# Refining an antibody against an Ada metal-binding domain

A histidine, perched beside a cysteine in one of the target's loops, marked the site for this antibody Fv. The target was a bacterial Ada DNA repair metal-binding domain-containing protein, and the surface around that histidine was rich in lysine and arginine.

Target sequence: MWQHIDIEQSDLRQKLKRGEIRFAGNRQLKIYGTLTCHSGKRMMKTNRVFFTDESEALMQGYRPCGHCMKTAYKKWKNAII

Starting antibody: VH: EVQLVQSGAEVKKPGASVKVSCKASGYDDDFSWSHWVRQAPGQGLEWMGRILTILGVVNYAQKFQGRVTMTRDTSISTAYMELSRLRSDDTAVYYCARDDAEYWGQGTLVTVSS VL: QSVLTQPPSVSEAPRQRVTISCSGSSSSFEDSFVHWYQQLPGKAPKLLIYYNKYRPAGVSDRFSGSKSGTSASLAISGLQSEDEADYYCAAADSDNNEEVFGGGTKLTVL

Every structure and binding outcome described here was computed, and none was measured. Each step was compared with the baseline, the best design up to that point. Numbering runs sequentially along each chain. Antibody residues are labelled heavy-chain or light-chain, and all others belong to the target.

## 1. Light-chain Ser94 to Gly

In CDR-L3, light-chain Ser94 lay against target His67 and hydrogen-bonded to it. Substituting glycine was predicted to boost binding, and this became the baseline.

The glycine only grazed His38 and His67. Contacts do not explain the gain, though glycine's flexible backbone may have let the loop settle more comfortably.

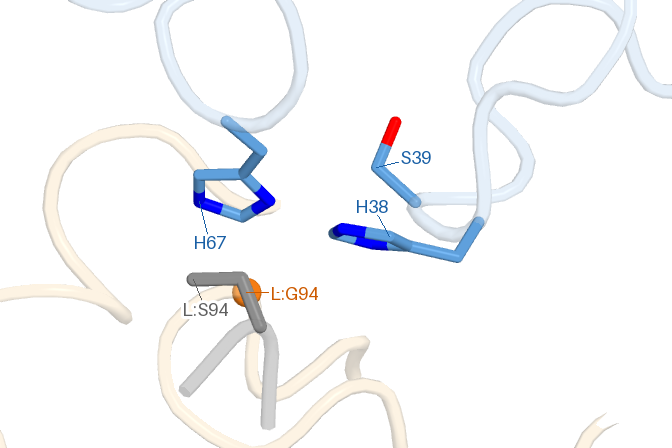
Light-chain Ser94 to Gly, with the old side chain in gray, the new residue in orange and target His38, Ser39 and His67 in blue. Here and below, any dashes link polar atoms that lie close in one sampled model; the text counts only contacts that most of the models share.

## 2. Heavy-chain Asp30 to Glu

Heavy-chain Asp30, in CDR-H1, made a salt bridge with target Arg13 and a hydrogen bond to Gln9. Lengthening it to glutamate was predicted to be neutral, so the baseline stood.

Glutamate lost the hydrogen bond but still touched Gln9 and paired with Arg13. Charge probably mattered more here than length.

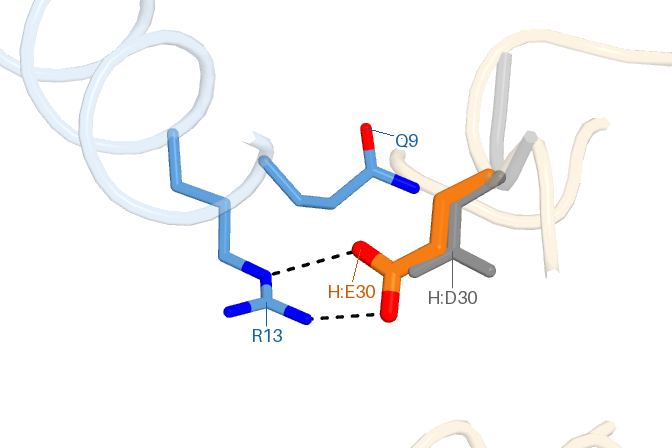
Heavy-chain Asp30 to Glu beside target Gln9 and Arg13.

## 3. Light-chain Tyr51 to Arg

Light-chain Tyr51, in CDR-L2, hydrogen-bonded to target Asn26 and rested on Gln28, Leu29 and Met43. Arginine in its place was predicted to diminish binding and was dropped.

The antibody shifted on the target, leaving the arginine just brushing Ser39 and Lys41. A flexible cation was probably a poor replacement for a flat ring on this positively charged surface.

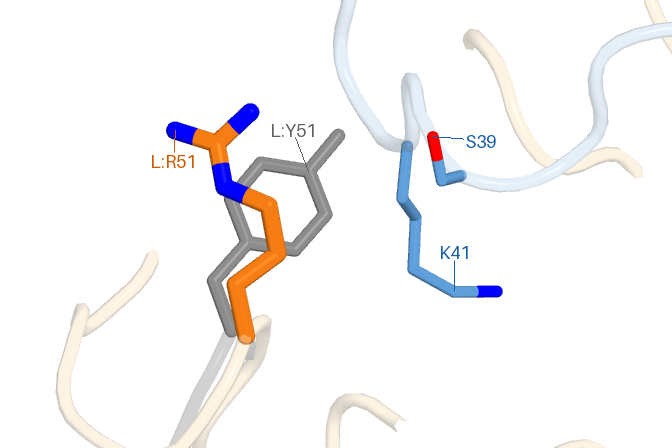
Light-chain Tyr51 to Arg near target Ser39 and Lys41, with the old antibody laid onto the new pose.

## 4. Light-chain Asp31 to Glu

The backbone of light-chain Asp31, in CDR-L1, hydrogen-bonded to target Lys41. Glutamate was predicted to be tolerated, but did not displace the baseline.

The longer acid instead touched Tyr73 and hydrogen-bonded to it. It may have traded one polar contact for another while preserving a useful charge.

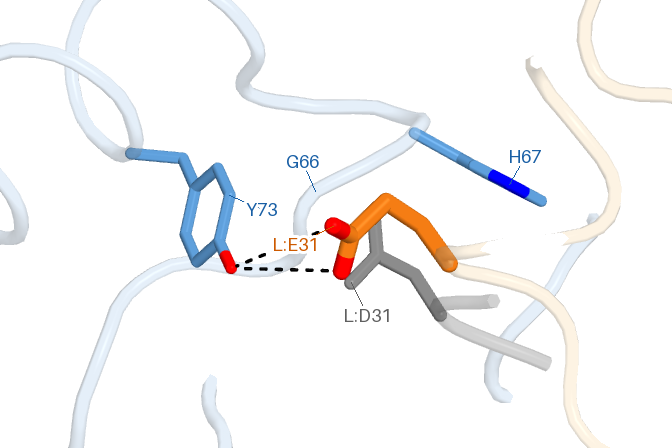
Light-chain Asp31 to Glu with target Gly66, His67 and Tyr73.

## 5. Heavy-chain Ser32 to Thr

Heavy-chain Ser32, in CDR-H1, made only glancing contact with target Arg48. Threonine left predicted binding about the same and was not kept.

It found no consistent partner, and contacts elsewhere were both gained and lost. The position seemed to contribute little directly.

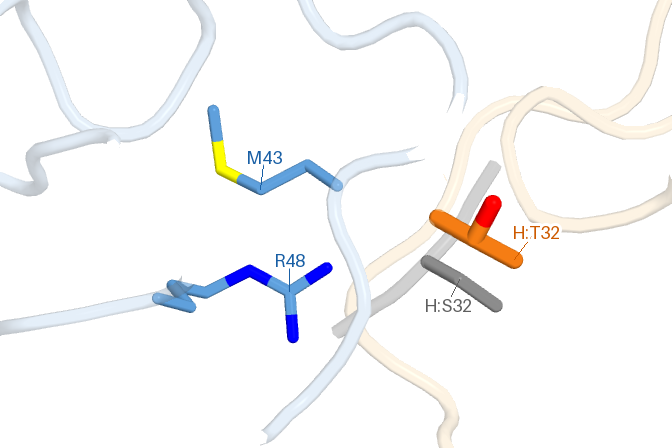
Heavy-chain Ser32 to Thr near target Met43 and Arg48.

## 6. Light-chain Tyr54 to Asp

Light-chain Tyr54, in CDR-L2, leaned on target Gln28. The substitution to aspartate was predicted to be neutral, and tyrosine stayed.

Aspartate made no lasting contact. The ring appeared dispensable, and an extra acid without a partner offered no evident benefit.

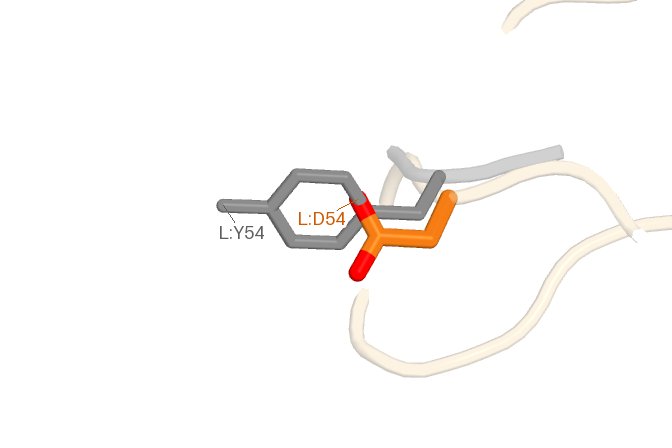
Light-chain Tyr54 to Asp, with the old antibody laid onto the new pose and no target residue close enough to draw.

## 7. Heavy-chain Val57 to Gly

In CDR-H2, heavy-chain Val57 scarcely reached target Thr36. Removing its side chain was predicted to be deleterious, so valine remained.

Glycine had no steady hold on the target, but so small a loss hardly explains the result. The branched valine may have helped keep the loop in shape.

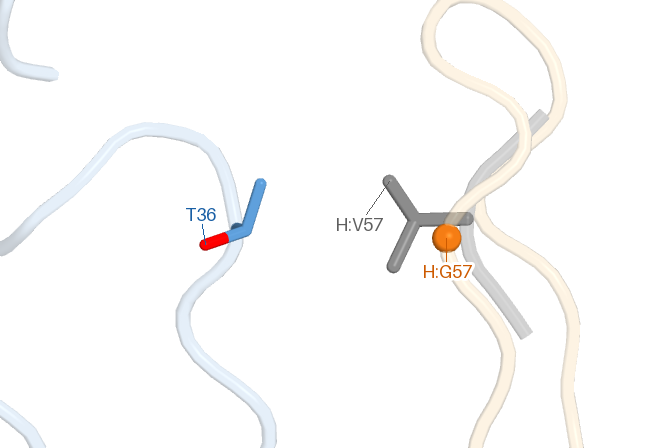
Heavy-chain Val57 to Gly near target Thr36.

## 8. Light-chain Phe33 to Lys

Light-chain Phe33, in CDR-L1, sat against target Leu29, Ile31 and Lys41. Lysine was predicted to be damaging and was discarded.

It engaged none of those residues consistently. The likely cost was stripping a hydrophobic ring from a greasy patch while adding positive charge near Lys41.

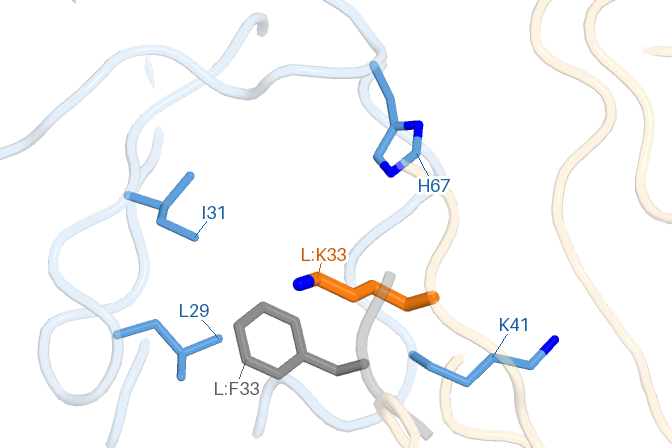
Light-chain Phe33 to Lys with target Leu29, Ile31, Lys41 and His67.

## 9. Light-chain Asp31 to Met

Light-chain Asp31, with its backbone hydrogen bond to target Lys41, was next replaced by methionine. This was predicted to diminish binding, and the baseline held.

Methionine lay along Gly66, His67 and Tyr73, without that bond. Since glutamate had also lost the bond yet was tolerated, the missing negative charge was the likelier cause.

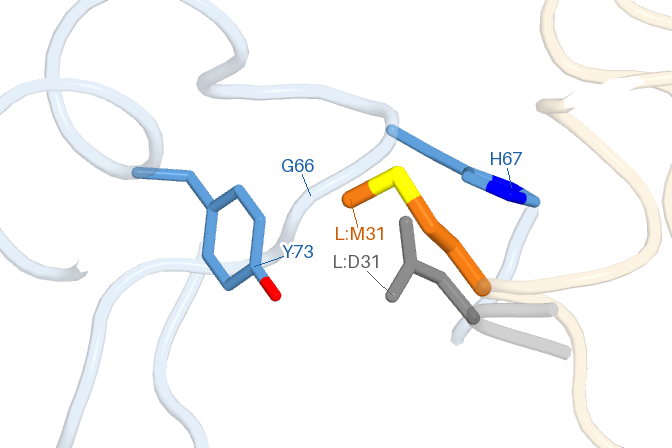
Light-chain Asp31 to Met against target Gly66, His67 and Tyr73.

## 10. Light-chain Phe33 to Tyr

Tyrosine added a hydroxyl to light-chain Phe33, the ring touching target Leu29, Ile31 and Lys41. The substitution was predicted to be deleterious and was not adopted.

The new ring kept Leu29 and Ile31 but lost Lys41. Together with the lysine result, this suggested a preference for a wholly nonpolar side chain.

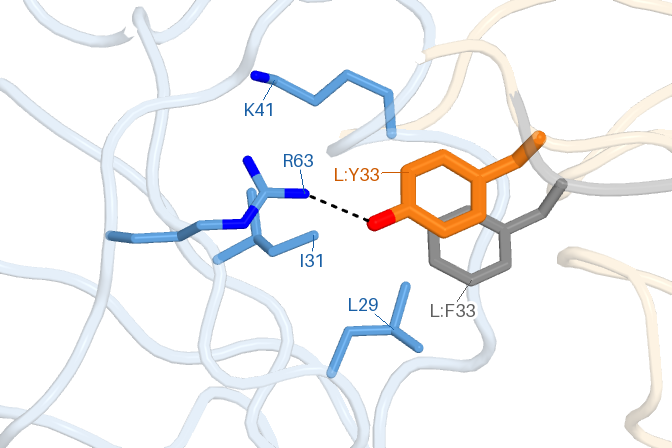
Light-chain Phe33 to Tyr with target Leu29, Ile31, Lys41 and Arg63.

## 11. Heavy-chain Asp100 to Leu

Heavy-chain Asp100, in CDR-H3, pressed against target Met43 with no salt bridge. Leucine was predicted to boost binding greatly, giving a new baseline.

Leucine itself only skimmed Met43. However, heavy-chain Ala101 now touched that methionine, and heavy-chain Asp99 formed a salt bridge with target Arg48. Removing an unpaired charge from beside a hydrophobic residue probably let the loop seat better.

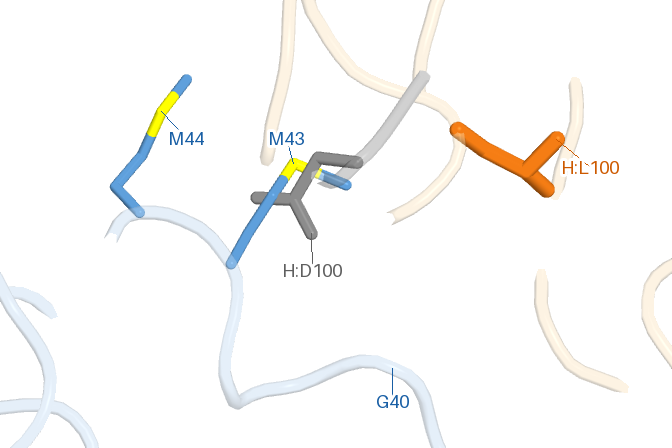
Heavy-chain Asp100 to Leu near target Gly40, Met43 and Met44.

## 12. Light-chain Glu30 to Tyr

Light-chain Glu30, in CDR-L1, had only a faint contact with target Lys77. Tyrosine was predicted to be severely damaging and was rejected.

The ring found no stable partner, and neighbouring light-chain Asp31 lost its backbone hydrogen bond to Lys41 and the salt bridges it had by then formed with Lys41 and Arg63. The glutamate may have helped position this acidic loop against the basic target.

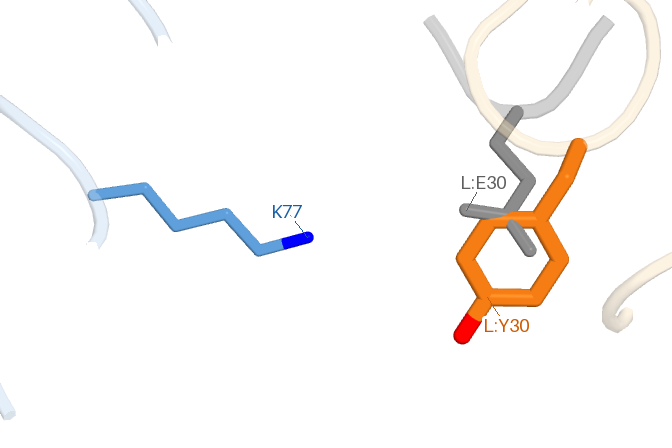
Light-chain Glu30 to Tyr near target Lys77.

## 13. Heavy-chain Asp28 to Asn

Heavy-chain Asp28, in CDR-H1, held target Lys45 through a salt bridge and a backbone hydrogen bond. Its uncharged counterpart, asparagine, was predicted to diminish binding sharply, so the baseline was retained.

Asparagine merely brushed Gln9 and Arg13. Farther away, heavy-chain Arg50 lost its hydrogen bond to the backbone of target His38. In this particular design, the link to Lys45 may have steadied the heavy chain's placement.

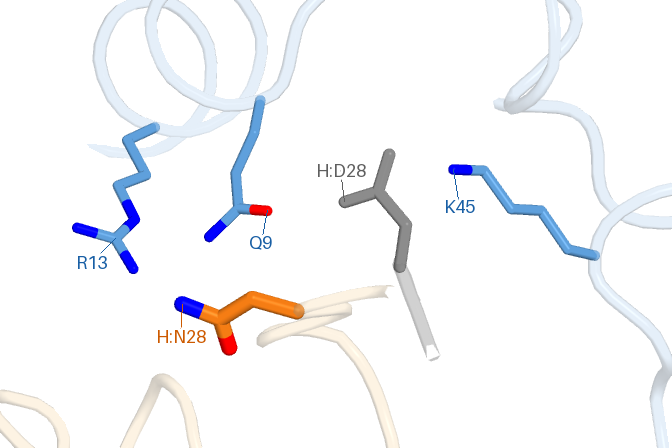
Heavy-chain Asp28 to Asn with target Gln9, Arg13 and Lys45.

## 14. Heavy-chain Ile54 to Tyr and Asn59 to Arg, light-chain Asp31 to Glu

In CDR-H2, heavy-chain Ile54 nestled against target Leu12, Arg13 and Leu16, while heavy-chain Asn59 grazed His38. Light-chain Asp31 paired with Lys41 and Arg63 and touched Gly66 and Tyr73. Substituting tyrosine, arginine and glutamate, respectively, was predicted to be strongly deleterious, and none was kept.

The tyrosine retained only Leu16, the arginine had no steady partner, and the glutamate held only Tyr73. Lost packing and salt bridges could both have contributed, but no single substitution could be blamed. Glutamate's earlier neutral result came from a different baseline.

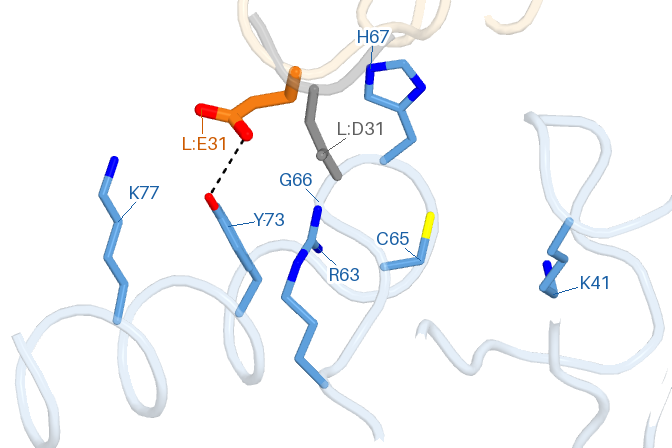
Light-chain Asp31 to Glu among target Lys41, Arg63, Gly66, His67 and Tyr73.

## 15. Light-chain Tyr51 to His

By now, light-chain Tyr51 lay on target Leu29, Lys41 and Met43 and hydrogen-bonded to the backbone from Gly40 through Met43. Histidine was predicted to be advantageous and entered the baseline.

It preserved the packing, but of those hydrogen bonds only the one to Gly40 survived. Heavy-chain Trp33 also gained a hydrogen bond to the backbone of target Cys37. Unlike arginine, histidine supplied a flat, mostly uncharged ring, and its smaller size may have improved the fit.

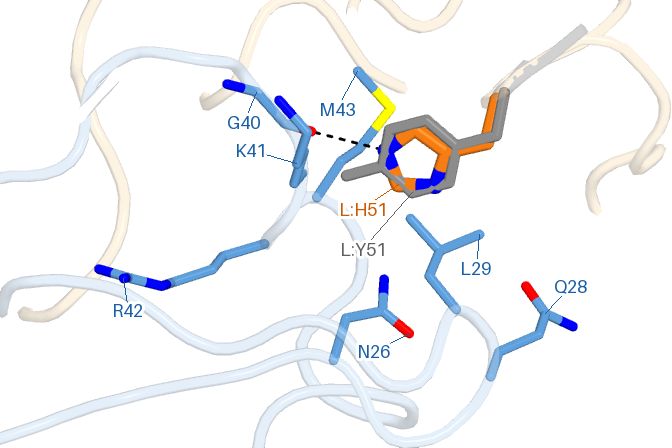
Light-chain Tyr51 to His with target Leu29, Gly40, Lys41 and Met43.

## 16. Heavy-chain Asp28 to Asn, Asp99 to Glu and Leu100 to Met

Heavy-chain Asp28 now touched target Gln9 and made backbone hydrogen bonds to Gln9 and Lys45, without its earlier salt bridge. In CDR-H3, heavy-chain Asp99 paired with Arg48 and heavy-chain Leu100 skimmed Met43. Asparagine, glutamate and methionine, respectively, were together predicted to be beneficial, and all were carried forward.

Asparagine kept the backbone bond to Gln9, glutamate kept the Arg48 salt bridge while reaching Met43, and methionine stayed in light contact with Met43. Credit could not be divided among them. Asparagine, so costly in step 13, may have become acceptable because there was no longer a salt bridge to lose.

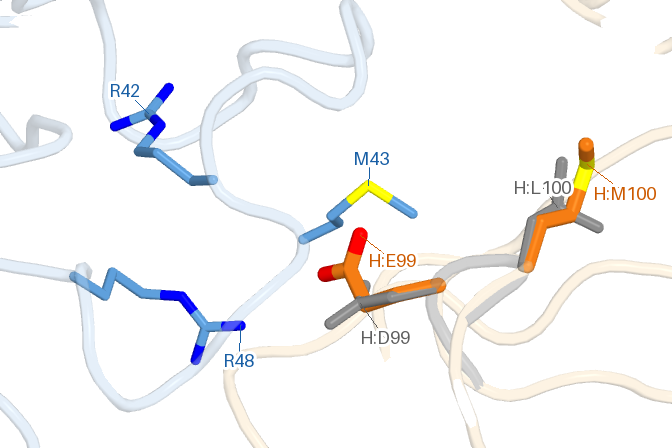
Heavy-chain Asp99 to Glu and Leu100 to Met near target Arg42, Met43 and Arg48.

## 17. Light-chain His35 to Asn

Light-chain His35, in CDR-L1, rested against target Met43. Asparagine was predicted to be tolerated, with no gain, so histidine stayed.

The smaller amide made the same contact, suggesting that a ring was unnecessary here.

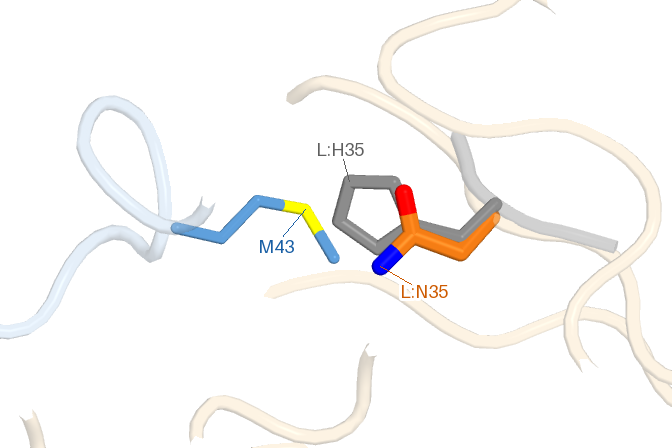
Light-chain His35 to Asn beside target Met43.

## 18. Light-chain Phe33 to Leu, Gly94 to Leu and Asp95 to Tyr

Light-chain Phe33 still covered target Leu29, Ile31 and Lys41. In CDR-L3, the backbone of light-chain Gly94 hydrogen-bonded to Lys70, which light-chain Asp95 only grazed. The two leucines and the tyrosine were predicted to diminish binding greatly, and the baseline was unchanged.

Light-chain Leu33 kept only Lys41, light-chain Leu94 exchanged the Lys70 bond for contact with Ser39 and His67, and the tyrosine made no lasting contact. Uncovering the hydrophobic patch and crowding CDR-L3 were both plausible causes, but their effects could not be separated.

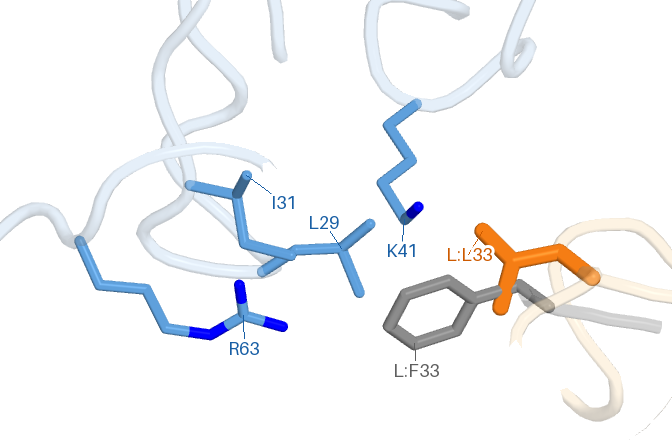
Light-chain Phe33 to Leu with target Leu29, Ile31, Lys41 and Arg63.

## The best design and what the target favors

The best design came from step 16. It differed from the start by heavy-chain Asn28, Glu99 and Met100 and light-chain His51 and Gly94. It was predicted to bind far better than the starting antibody, with a confidently modelled interface.

Final antibody: VH: EVQLVQSGAEVKKPGASVKVSCKASGYNDDFSWSHWVRQAPGQGLEWMGRILTILGVVNYAQKFQGRVTMTRDTSISTAYMELSRLRSDDTAVYYCAREMAEYWGQGTLVTVSS VL: QSVLTQPPSVSEAPRQRVTISCSGSSSSFEDSFVHWYQQLPGKAPKLLIYHNKYRPAGVSDRFSGSKSGTSASLAISGLQSEDEADYYCAAADGDNNEEVFGGGTKLTVL

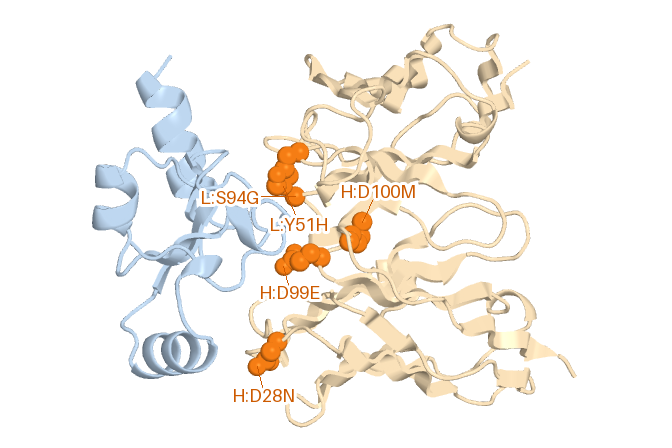
The whole final complex, with the target in pale blue, the antibody in pale orange and side chains that differ from the start as orange spheres.

The predictions favored acids that had basic partners. Heavy-chain Asp29 and Glu99 paired with target Arg48, heavy-chain Asp30 with Arg13, light-chain Glu30 with Lys77, and light-chain Asp31 with Lys41 and Arg63. Near target Met43, however, heavy-chain position 100 did better with a nonpolar side chain.

Rings carried much of the packing. The predictions favored phenylalanine at light-chain 33, over target Leu29 and Ile31, and compact histidine at light-chain 51, beside Leu29, Lys41 and Met43. Heavy-chain Phe31 covered Ala24, Leu35, Arg48 and Phe50, while heavy-chain Trp33 and Arg50 held His38, though these three were never varied. Glycine was preferred at light-chain 94, and valine at heavy-chain 57.

The predictions argued against positive charge at light-chain 33 or 51, a hydroxyl on the light-chain Phe33 ring, and bulky uncharged replacements for the acids at light-chain 30 and 31. They also cautioned against neutralizing heavy-chain Asp28 while it still formed a salt bridge with target Lys45.